Substitutions in a minibinder designed against the thiosulfate sulfurtransferase GlpE from Clostridia

The binder covered the N-terminal strand of GlpE and the loops and helices beside it, a surface on which hydrophobic side chains lay among charged ones. The first strand of this 90-residue binder paired with the target's strand, while its first helix lay across the adjoining patch. All structures and changes in binding described here were computed, and none was checked by experiment.

Target sequence: MFQIETISAKMLDYYVERSDAVIIDLRDPAAYRRGHVRNAVNIPYRELEEYLEKKQDQKYHFPKDKLLIFYCDRGGASMQAARSLARQGCRTRSVIGGFAAYRGRNLVRG

Starting binder sequence: NVSDDELRILHTMASQVEEQNMQFLDEKKNGEMEDDELVIRVVIDKELQGAFHNILKVRLKKFAKENGASISVEKEYEGGLNWVTITMRQ

Backbone model:
Amino acid sequence: MFQIETISAKMLDYYVERSDAVIIDLRDPAAYRRGHVRNAVNIPYRELEEYLEKKQDQKYHFPKDKLLIFYCDRGGASMQAARSLARQGCRTRSVIGGFAAYRGRNLVRG
Amino acid sequence: NVSDDELRILHTMASQVEEQNMQFLDEKKNGEMEDDELVIRVVIDKELQGAFHNILKVRLKKFAKENGASISVEKEYEGGLNWVTITMRQ
């Protein structure tokens, strides 16, 4: 079977400080600068798609020994990203409801 | 006890599940997917689990009929968390 698993936006605060997880913000850079989860890496979804299609530009490295947690605005793109990276052998989660659902203590700007 | 805003969010989540189900079917048609079964595990607040389960059962019953797929939607409690789990097979 192939599996897509989610986490809630509330759970993001748990992962911010963990060294075995990487939080990835798929929104455009302007949205990221206006507010994002602390320590999230910004990889705009369009750029991720281009990377996955080409696979040879070495722009991104996705570790297989860490949990990759993707969020976008409302959860659609992050489910797709989680699916795509899981197909490559990564451990992934999608944040259901996206950044729009985030009300945690780790909101930062810049 | 589920607000209008919460219902709107639940319907958005259901649409996202449907999009993944459709992509799985497309990948199967194109020979790009070797697995016969897609499982989507959605963690959800206890208070919303029943409503989401009901929304998904209605919407995915129609989806399954239209696409010739077998779909189950189950409420689960596992690892201290509440889930709605969608299993599609074709």
């Amino acid at each position: 079977m192939f599996q897509i698993e989610t986490i809630s936006a509330k759970m993001l605060d748990y992962y911010v400080e963990r060294s075995d997880a990487v939080i990835i913000d798929l929104r455009d850079p302007a949205a990221y600068r206006r507010g994002h989860v602390r320590n999230a890496v910004n990889i705009p979804y369009r750029e991720l798609e281009e990377y996955l299609e080409k696979k040879q530009d070495q722009k991104y490295h996705f570790p297989k020994d860490k949990l990759l947690i993707f969020y976008c605005d409302r959860g659609g793109a992050s489910m797709q990203a989680a699916r795509s990276l899981a197909r490559q052998g990564c451990r992934t989660r999608s944040v259901i409801g996206g950044f729009a659902a985030y009300r945690g203590r780790n909101l930062v700007r810049g | 006890n589920v607000s209008d805003d919460e219902l709107r969010i639940l319907h958005t989540m259901a649409s996202q599940v449907e999009e993944q189900n459709m992509q799985f079917l497309d990948e199967k048609k194109n020979g790009e997917m070797e697995d016969d079964e897609l499982v989507i595990r959605v963690v959800i607040d206890k208070e919303l689990q029943g409503a989401f389960h009901n929304i998904l059962k209605v919407r995915l019953k129609k989806f399954a009929k239209e696409n010739g797929a077998s779909i189950s939607v189950e409420k689960e409690y596992e690892g201290g968390l509440n889930w709605v789990t969608i299993t599609m097979r074709q």

1. M13A and Q20N altered the first helix of the starting design, the initial running best. Met13 had rested against target Ile96, and Gln20 had touched target Ile4 and Met79 and hydrogen-bonded to Gln80 and Arg83. The pair likely made a much poorer binder than the running best and was dropped. Ala13 still met Ile96, but Asn20 reached only Met79. Shorter side chains probably spanned the gap less well, though neither substitution was tested alone.

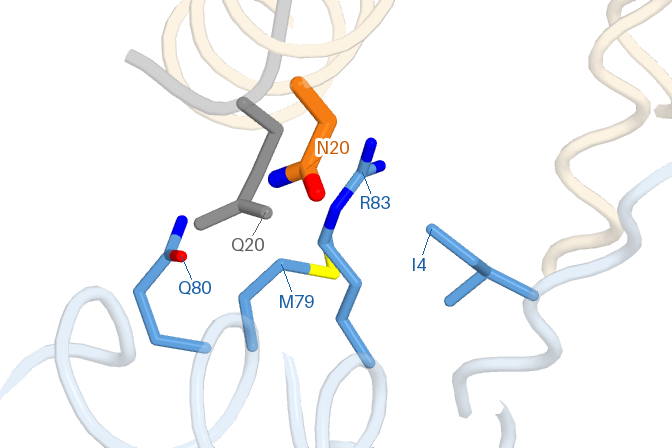
Q20N beside target Ile4, Met79, Gln80 and Arg83, with the old side chain gray, the new one orange and target residues blue. Dashes in these pictures mark polar contacts in a single prediction; the description keeps to bonds found in a majority of the models.

2. V42R replaced a first-strand valine that lay against target Ile96. Predicted binding deteriorated sharply versus the running best, and Val42 was retained. The variant could not be placed reliably on the target. A long, charged side chain presumably fitted badly in this hydrophobic spot.

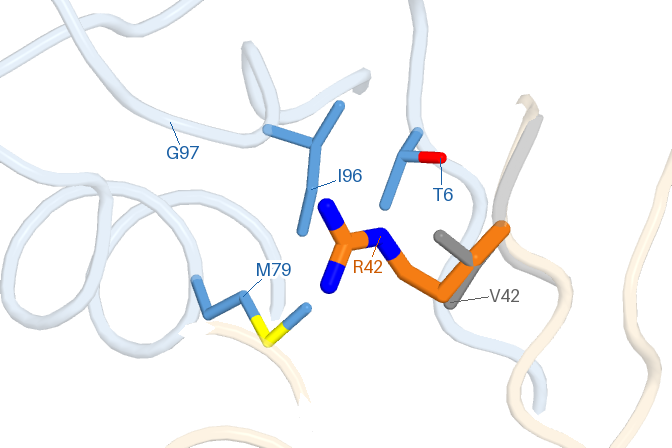
V42R, overlaid on the earlier design's pose, with target Thr6, Met79, Ile96 and Gly97.

3. N82H and T85V changed third-strand residues that had no lasting contact with the target. Placed in the running best, they favorably shifted predicted binding, and both were carried forward. Neither new residue engaged the target, so contacts did not explain the gain. Valine suits β-strands and may have steadied the fold, but the separate contributions were unknown.

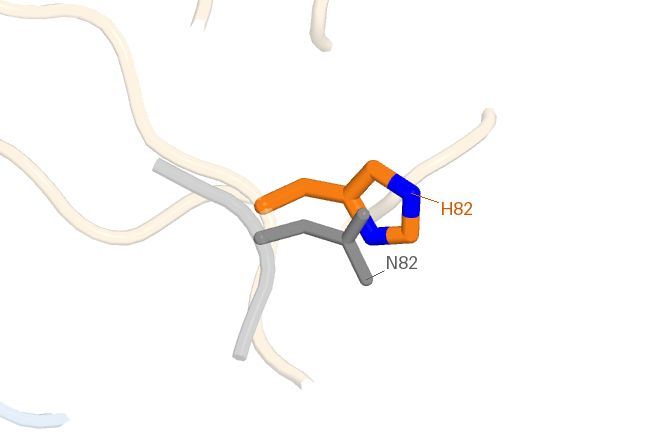
N82H, with no target residue close enough to be drawn.

4. E37Q removed a charge from the first strand, where Glu37 touched target Met1 and formed backbone hydrogen bonds with Phe2. The likely result was no change in binding, and the running best stood. Gln37 made the same contacts, suggesting that the charge mattered little.

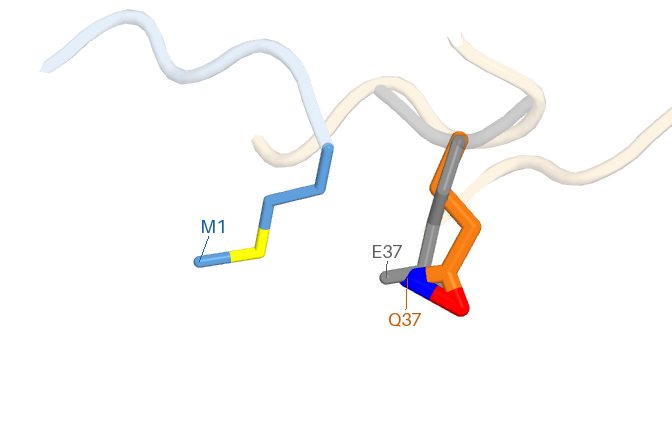
E37Q beside target Met1.

5. Y77K replaced a second-strand tyrosine that made no consistent contact with the target. The prediction for binding was essentially no change, and the substitution was not kept. Lys77 also stayed clear of the interface, which probably explained the tolerance.

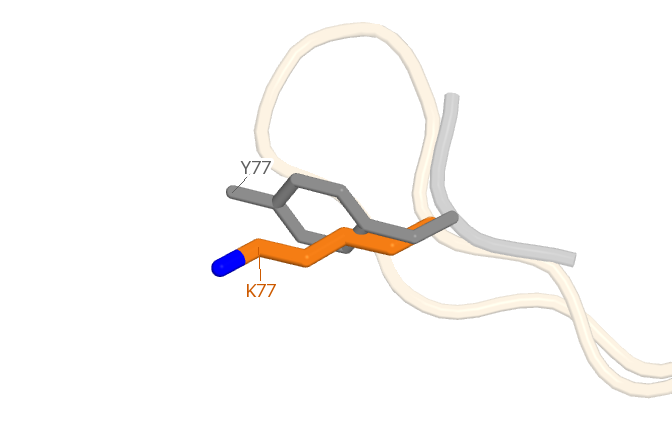
Y77K, with no target residue within drawing range.

6. R41Y fell in the paired first strand. Arg41 had lain against target Gln3 and Glu5, formed a salt bridge with Glu5, and hydrogen-bonded through its backbone to Ile4 and Thr6. With this substitution, predicted binding went up markedly, and the variant became the running best. Tyr41 preserved the backbone bonds and the packing, trading the salt bridge for a hydrogen bond to Gln3. In the binder's helix, Asp5 gained a salt bridge with target Arg103, Ile9 met Ala101 and Met13 met Ser8, although Gln20 lost its bond to Gln80. The flat, rigid ring may have covered the target strand better than flexible arginine, letting the helix settle differently.

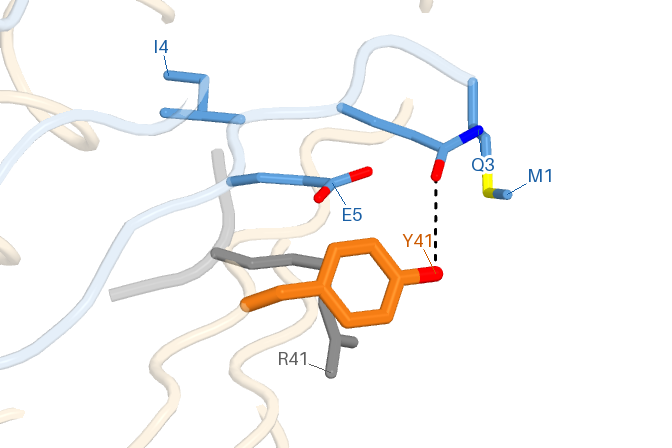
R41Y with target Met1, Gln3, Ile4 and Glu5.

7. D35V and Y41K were introduced together. Loop residue Asp35 had touched target Met1 and Phe2 and hydrogen-bonded to the Met1 backbone, while Tyr41 had covered Gln3 and Glu5. The variant was likely a far weaker binder than the running best and was discarded. Val35 touched only Met1. Lys41 kept the strand pairing but not the hydrogen bond to Gln3, and the helix lost its contacts with target Arg103, Ala101 and Ser8. This fitted a preference for tyrosine over flexible, positive side chains at position 41, though D35V may have shared responsibility.

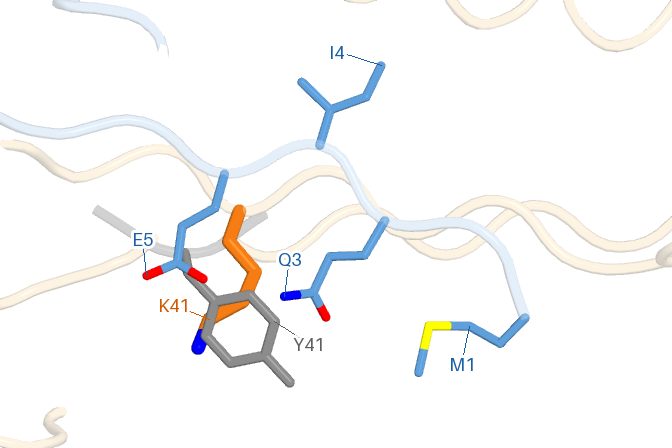
Y41K with target Met1, Gln3, Ile4 and Glu5.

8. Q23H and L81H replaced a helix glutamine hydrogen-bonded to target Gln80 and a third-strand leucine resting on target Tyr14. Modelled binding worsened greatly versus the running best, and neither was kept. His23 maintained the bond to Gln80, whereas His81 touched Met11 instead of Tyr14. The helix again lost Arg103, Ala101 and Ser8. Polar histidine may have been a poor stand-in for leucine against the target's aromatic ring, but the effects were not separated.

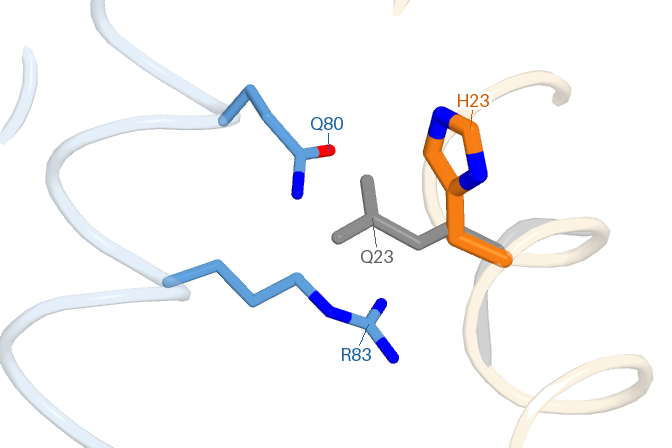
Q23H beside target Gln80 and Arg83, with the old binder overlaid on the new pose.

9. E6D shortened a first-helix side chain that formed a salt bridge with target Lys10. It shifted predicted binding very unfavorably, so Glu6 remained. Asp6 held no stable contact, and the helix contacts with target Arg103, Ala101 and Ser8 disappeared. With the charge unchanged, the missing methylene probably put Lys10 out of reach.

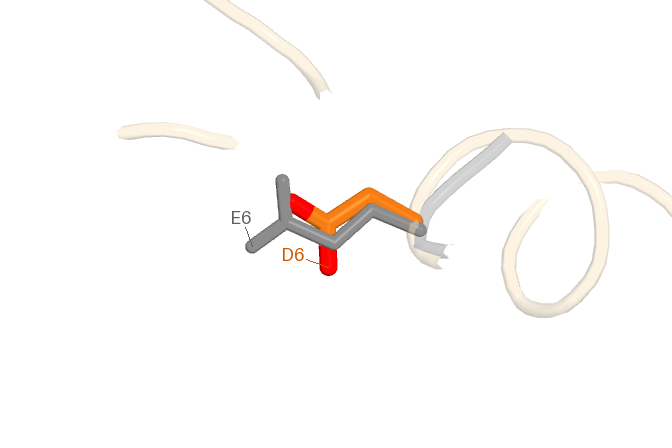
E6D, with the old binder overlaid on the new pose and no target residue near enough to show.

10. L38I and I44R altered the first strand and the following loop. Leu38 had nestled against target Phe2 and Ile4, and Ile44 had grazed Ser8 and Met11. The likely result was much worse binding, and both were set aside. No dependable model of the complex emerged. Isoleucine's branching may have spoiled the hydrophobic fit, or arginine may have been unwelcome near target Met11 and the positive Lys10.

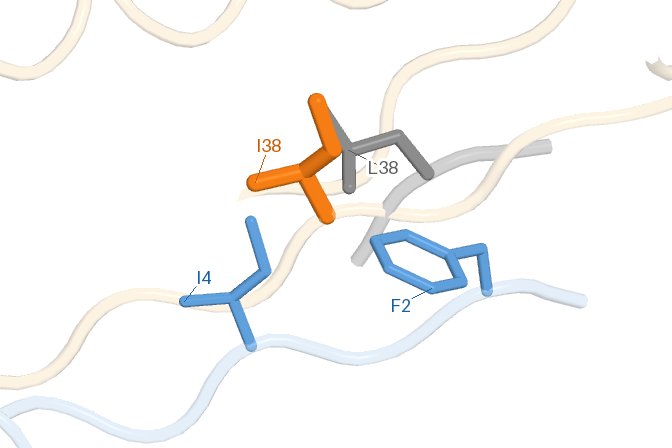
L38I, overlaid on the earlier design's pose, with target Phe2 and Ile4.

11. L60G removed a second-helix side chain that had no persistent target contact. The computed verdict on binding was no appreciable change, and Leu60 stayed. Gly60 likewise lay away from the target. Glycine generally destabilizes helices, so this result did not establish that it was harmless to the fold.

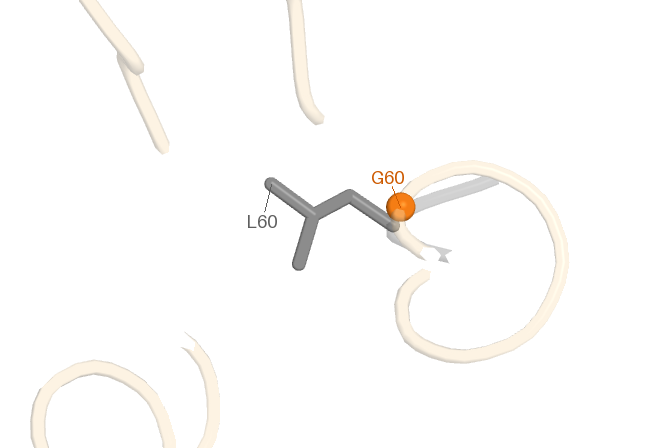
L60G, with no target residue close enough to appear.

12. M13R replaced the helix methionine lying against target Ser8 and Ile96. Predicted binding went down steeply, and the running best was unchanged. The variant's position on the target was uncertain. As at position 42, burying a charge beside Ile96 was a plausible cause.

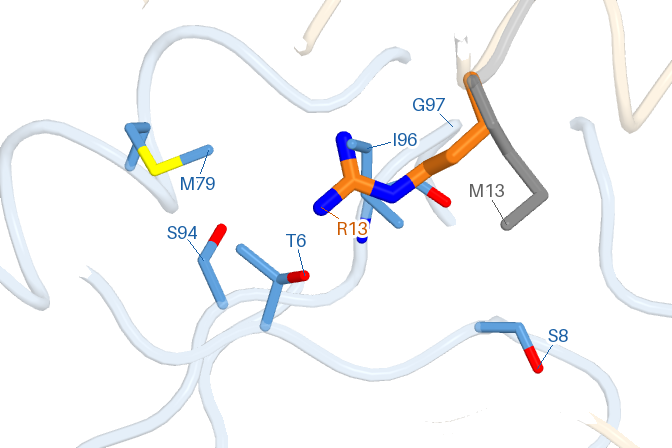
M13R, overlaid on the earlier design's pose, with target Thr6, Ser8, Met79, Ser94, Ile96 and Gly97.

13. Q16R and L48M changed the first and second helices. Gln16 had touched target Ile96 and hydrogen-bonded to the backbone of Arg74 and Gly97, while Leu48 had only brushed Lys10. This was likely a much poorer binder than the running best and was not pursued. It yielded no trustworthy bound arrangement. Arginine may have been too large for the pocket that held the glutamine amide, although L48M could not be excluded as a cause.

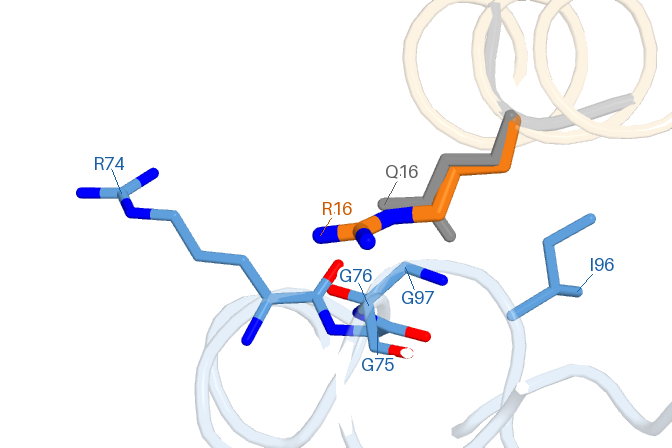
Q16R, overlaid on the earlier design's pose, with target Arg74, Gly75, Gly76, Ile96 and Gly97.

14. M13F and Q23M replaced the helix residues that contacted target Ser8 and Ile96, and target Gln80, respectively. Expected binding deteriorated strongly, and both original residues were retained. Phe13 touched Thr6, Met79 and Ile96 but not Ser8. Met23 merely skimmed Gln80 and Arg83, and binder Tyr41 lost its bond to Gln3. The added hydrophobic contact apparently did not offset the lost hydrogen bonds, though either substitution could have been responsible.

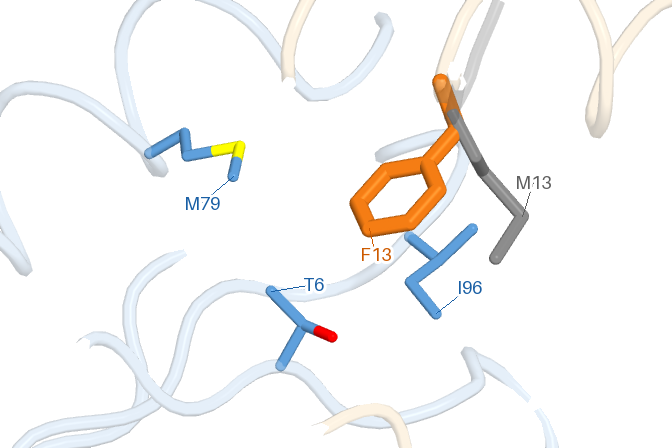
M13F with target Thr6, Met79 and Ile96, the old binder overlaid on the new pose.

15. V39Y enlarged a first-strand residue that touched target Met1 and paired through its backbone with Phe2 and Ile4. It left predicted binding about where it was and was not adopted. Tyr39 kept those interactions and added contact with Gln3, while binder Glu37 lost contact with Met1. The position probably contributed mainly through its backbone.

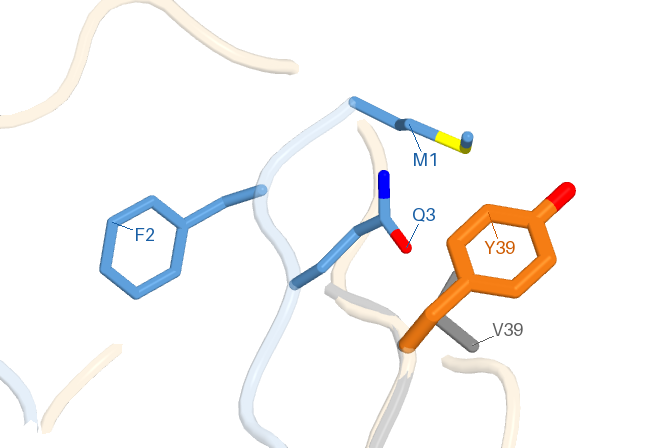
V39Y with target Met1, Phe2 and Gln3.

16. Q20F and Q23W put aromatic rings on the first helix. Gln20 had touched target Ile4 and Met79 and hydrogen-bonded to Arg83, and Gln23 had bonded to Gln80. The likely result was worse binding, and the running best stood. Both rings reached target Phe2, and Phe20 retained Ile4 and Met79, but the hydrogen bonds vanished. Binder Glu27 also lost its salt bridge with Arg83, and Leu38 its contact with Ile4. Together, the rings probably cost more in polar interactions than they returned in packing.

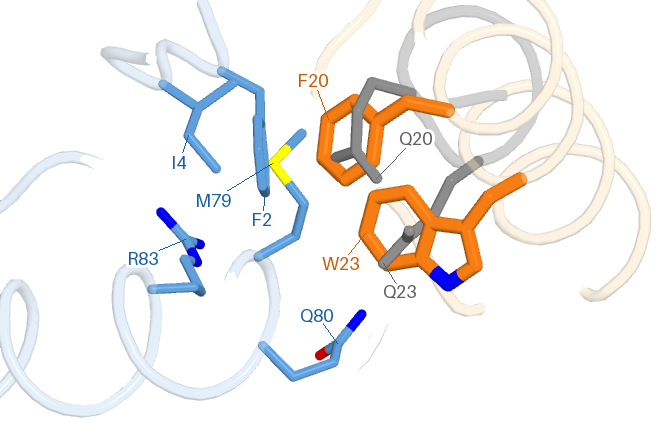
Q20F and Q23W with target Phe2, Ile4, Met79, Gln80 and Arg83.

The best design overall was variant 6, carrying R41Y, N82H and T85V. Its interface was modelled with confidence, and it was predicted to bind far better than the starting design.

Final binder sequence: NVSDDELRILHTMASQVEEQNMQFLDEKKNGEMEDDELVIYVVIDKELQGAFHNILKVRLKKFAKENGASISVEKEYEGGLHWVVITMRQ

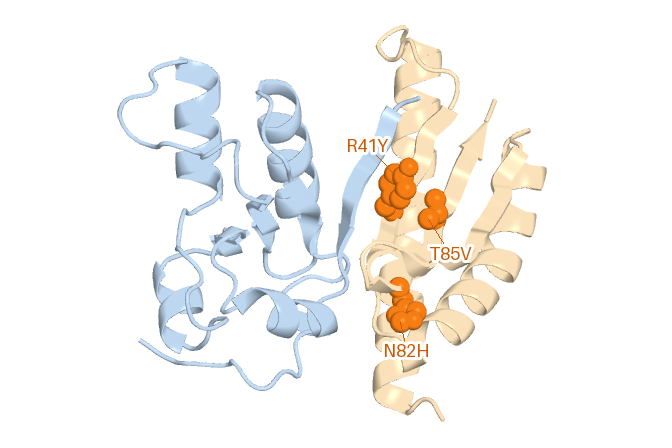
The final complex, with the target pale blue, the binder pale orange and the side chains differing from the start as orange spheres.

The predictions favored a binder whose residues 37 to 43 paired with the target's N-terminal strand. Tyrosine at position 41, over target Gln3 and Glu5, gave the clearest gain, while positions 37 and 39 tolerated the alternatives tried. Hydrophobic contact came from binder Leu38 against target Phe2 and Ile4, Met13 against Ile96, and Leu81 against Tyr14. Arginine at position 13 or 42, near target Ile96, was strongly disfavored.

Along the helix, the predictions favored polar side chains of sufficient reach: glutamate at position 6 for target Lys10, and glutamines at 16, 20 and 23 for the Arg74 and Gly97 backbone, Arg83 and Gln80. They argued against shortening Glu6 and, less firmly because those substitutions came in pairs, against resizing Met13, shortening Gln20, placing arginine at 16, or exchanging Gln20 and Gln23 for hydrophobic residues.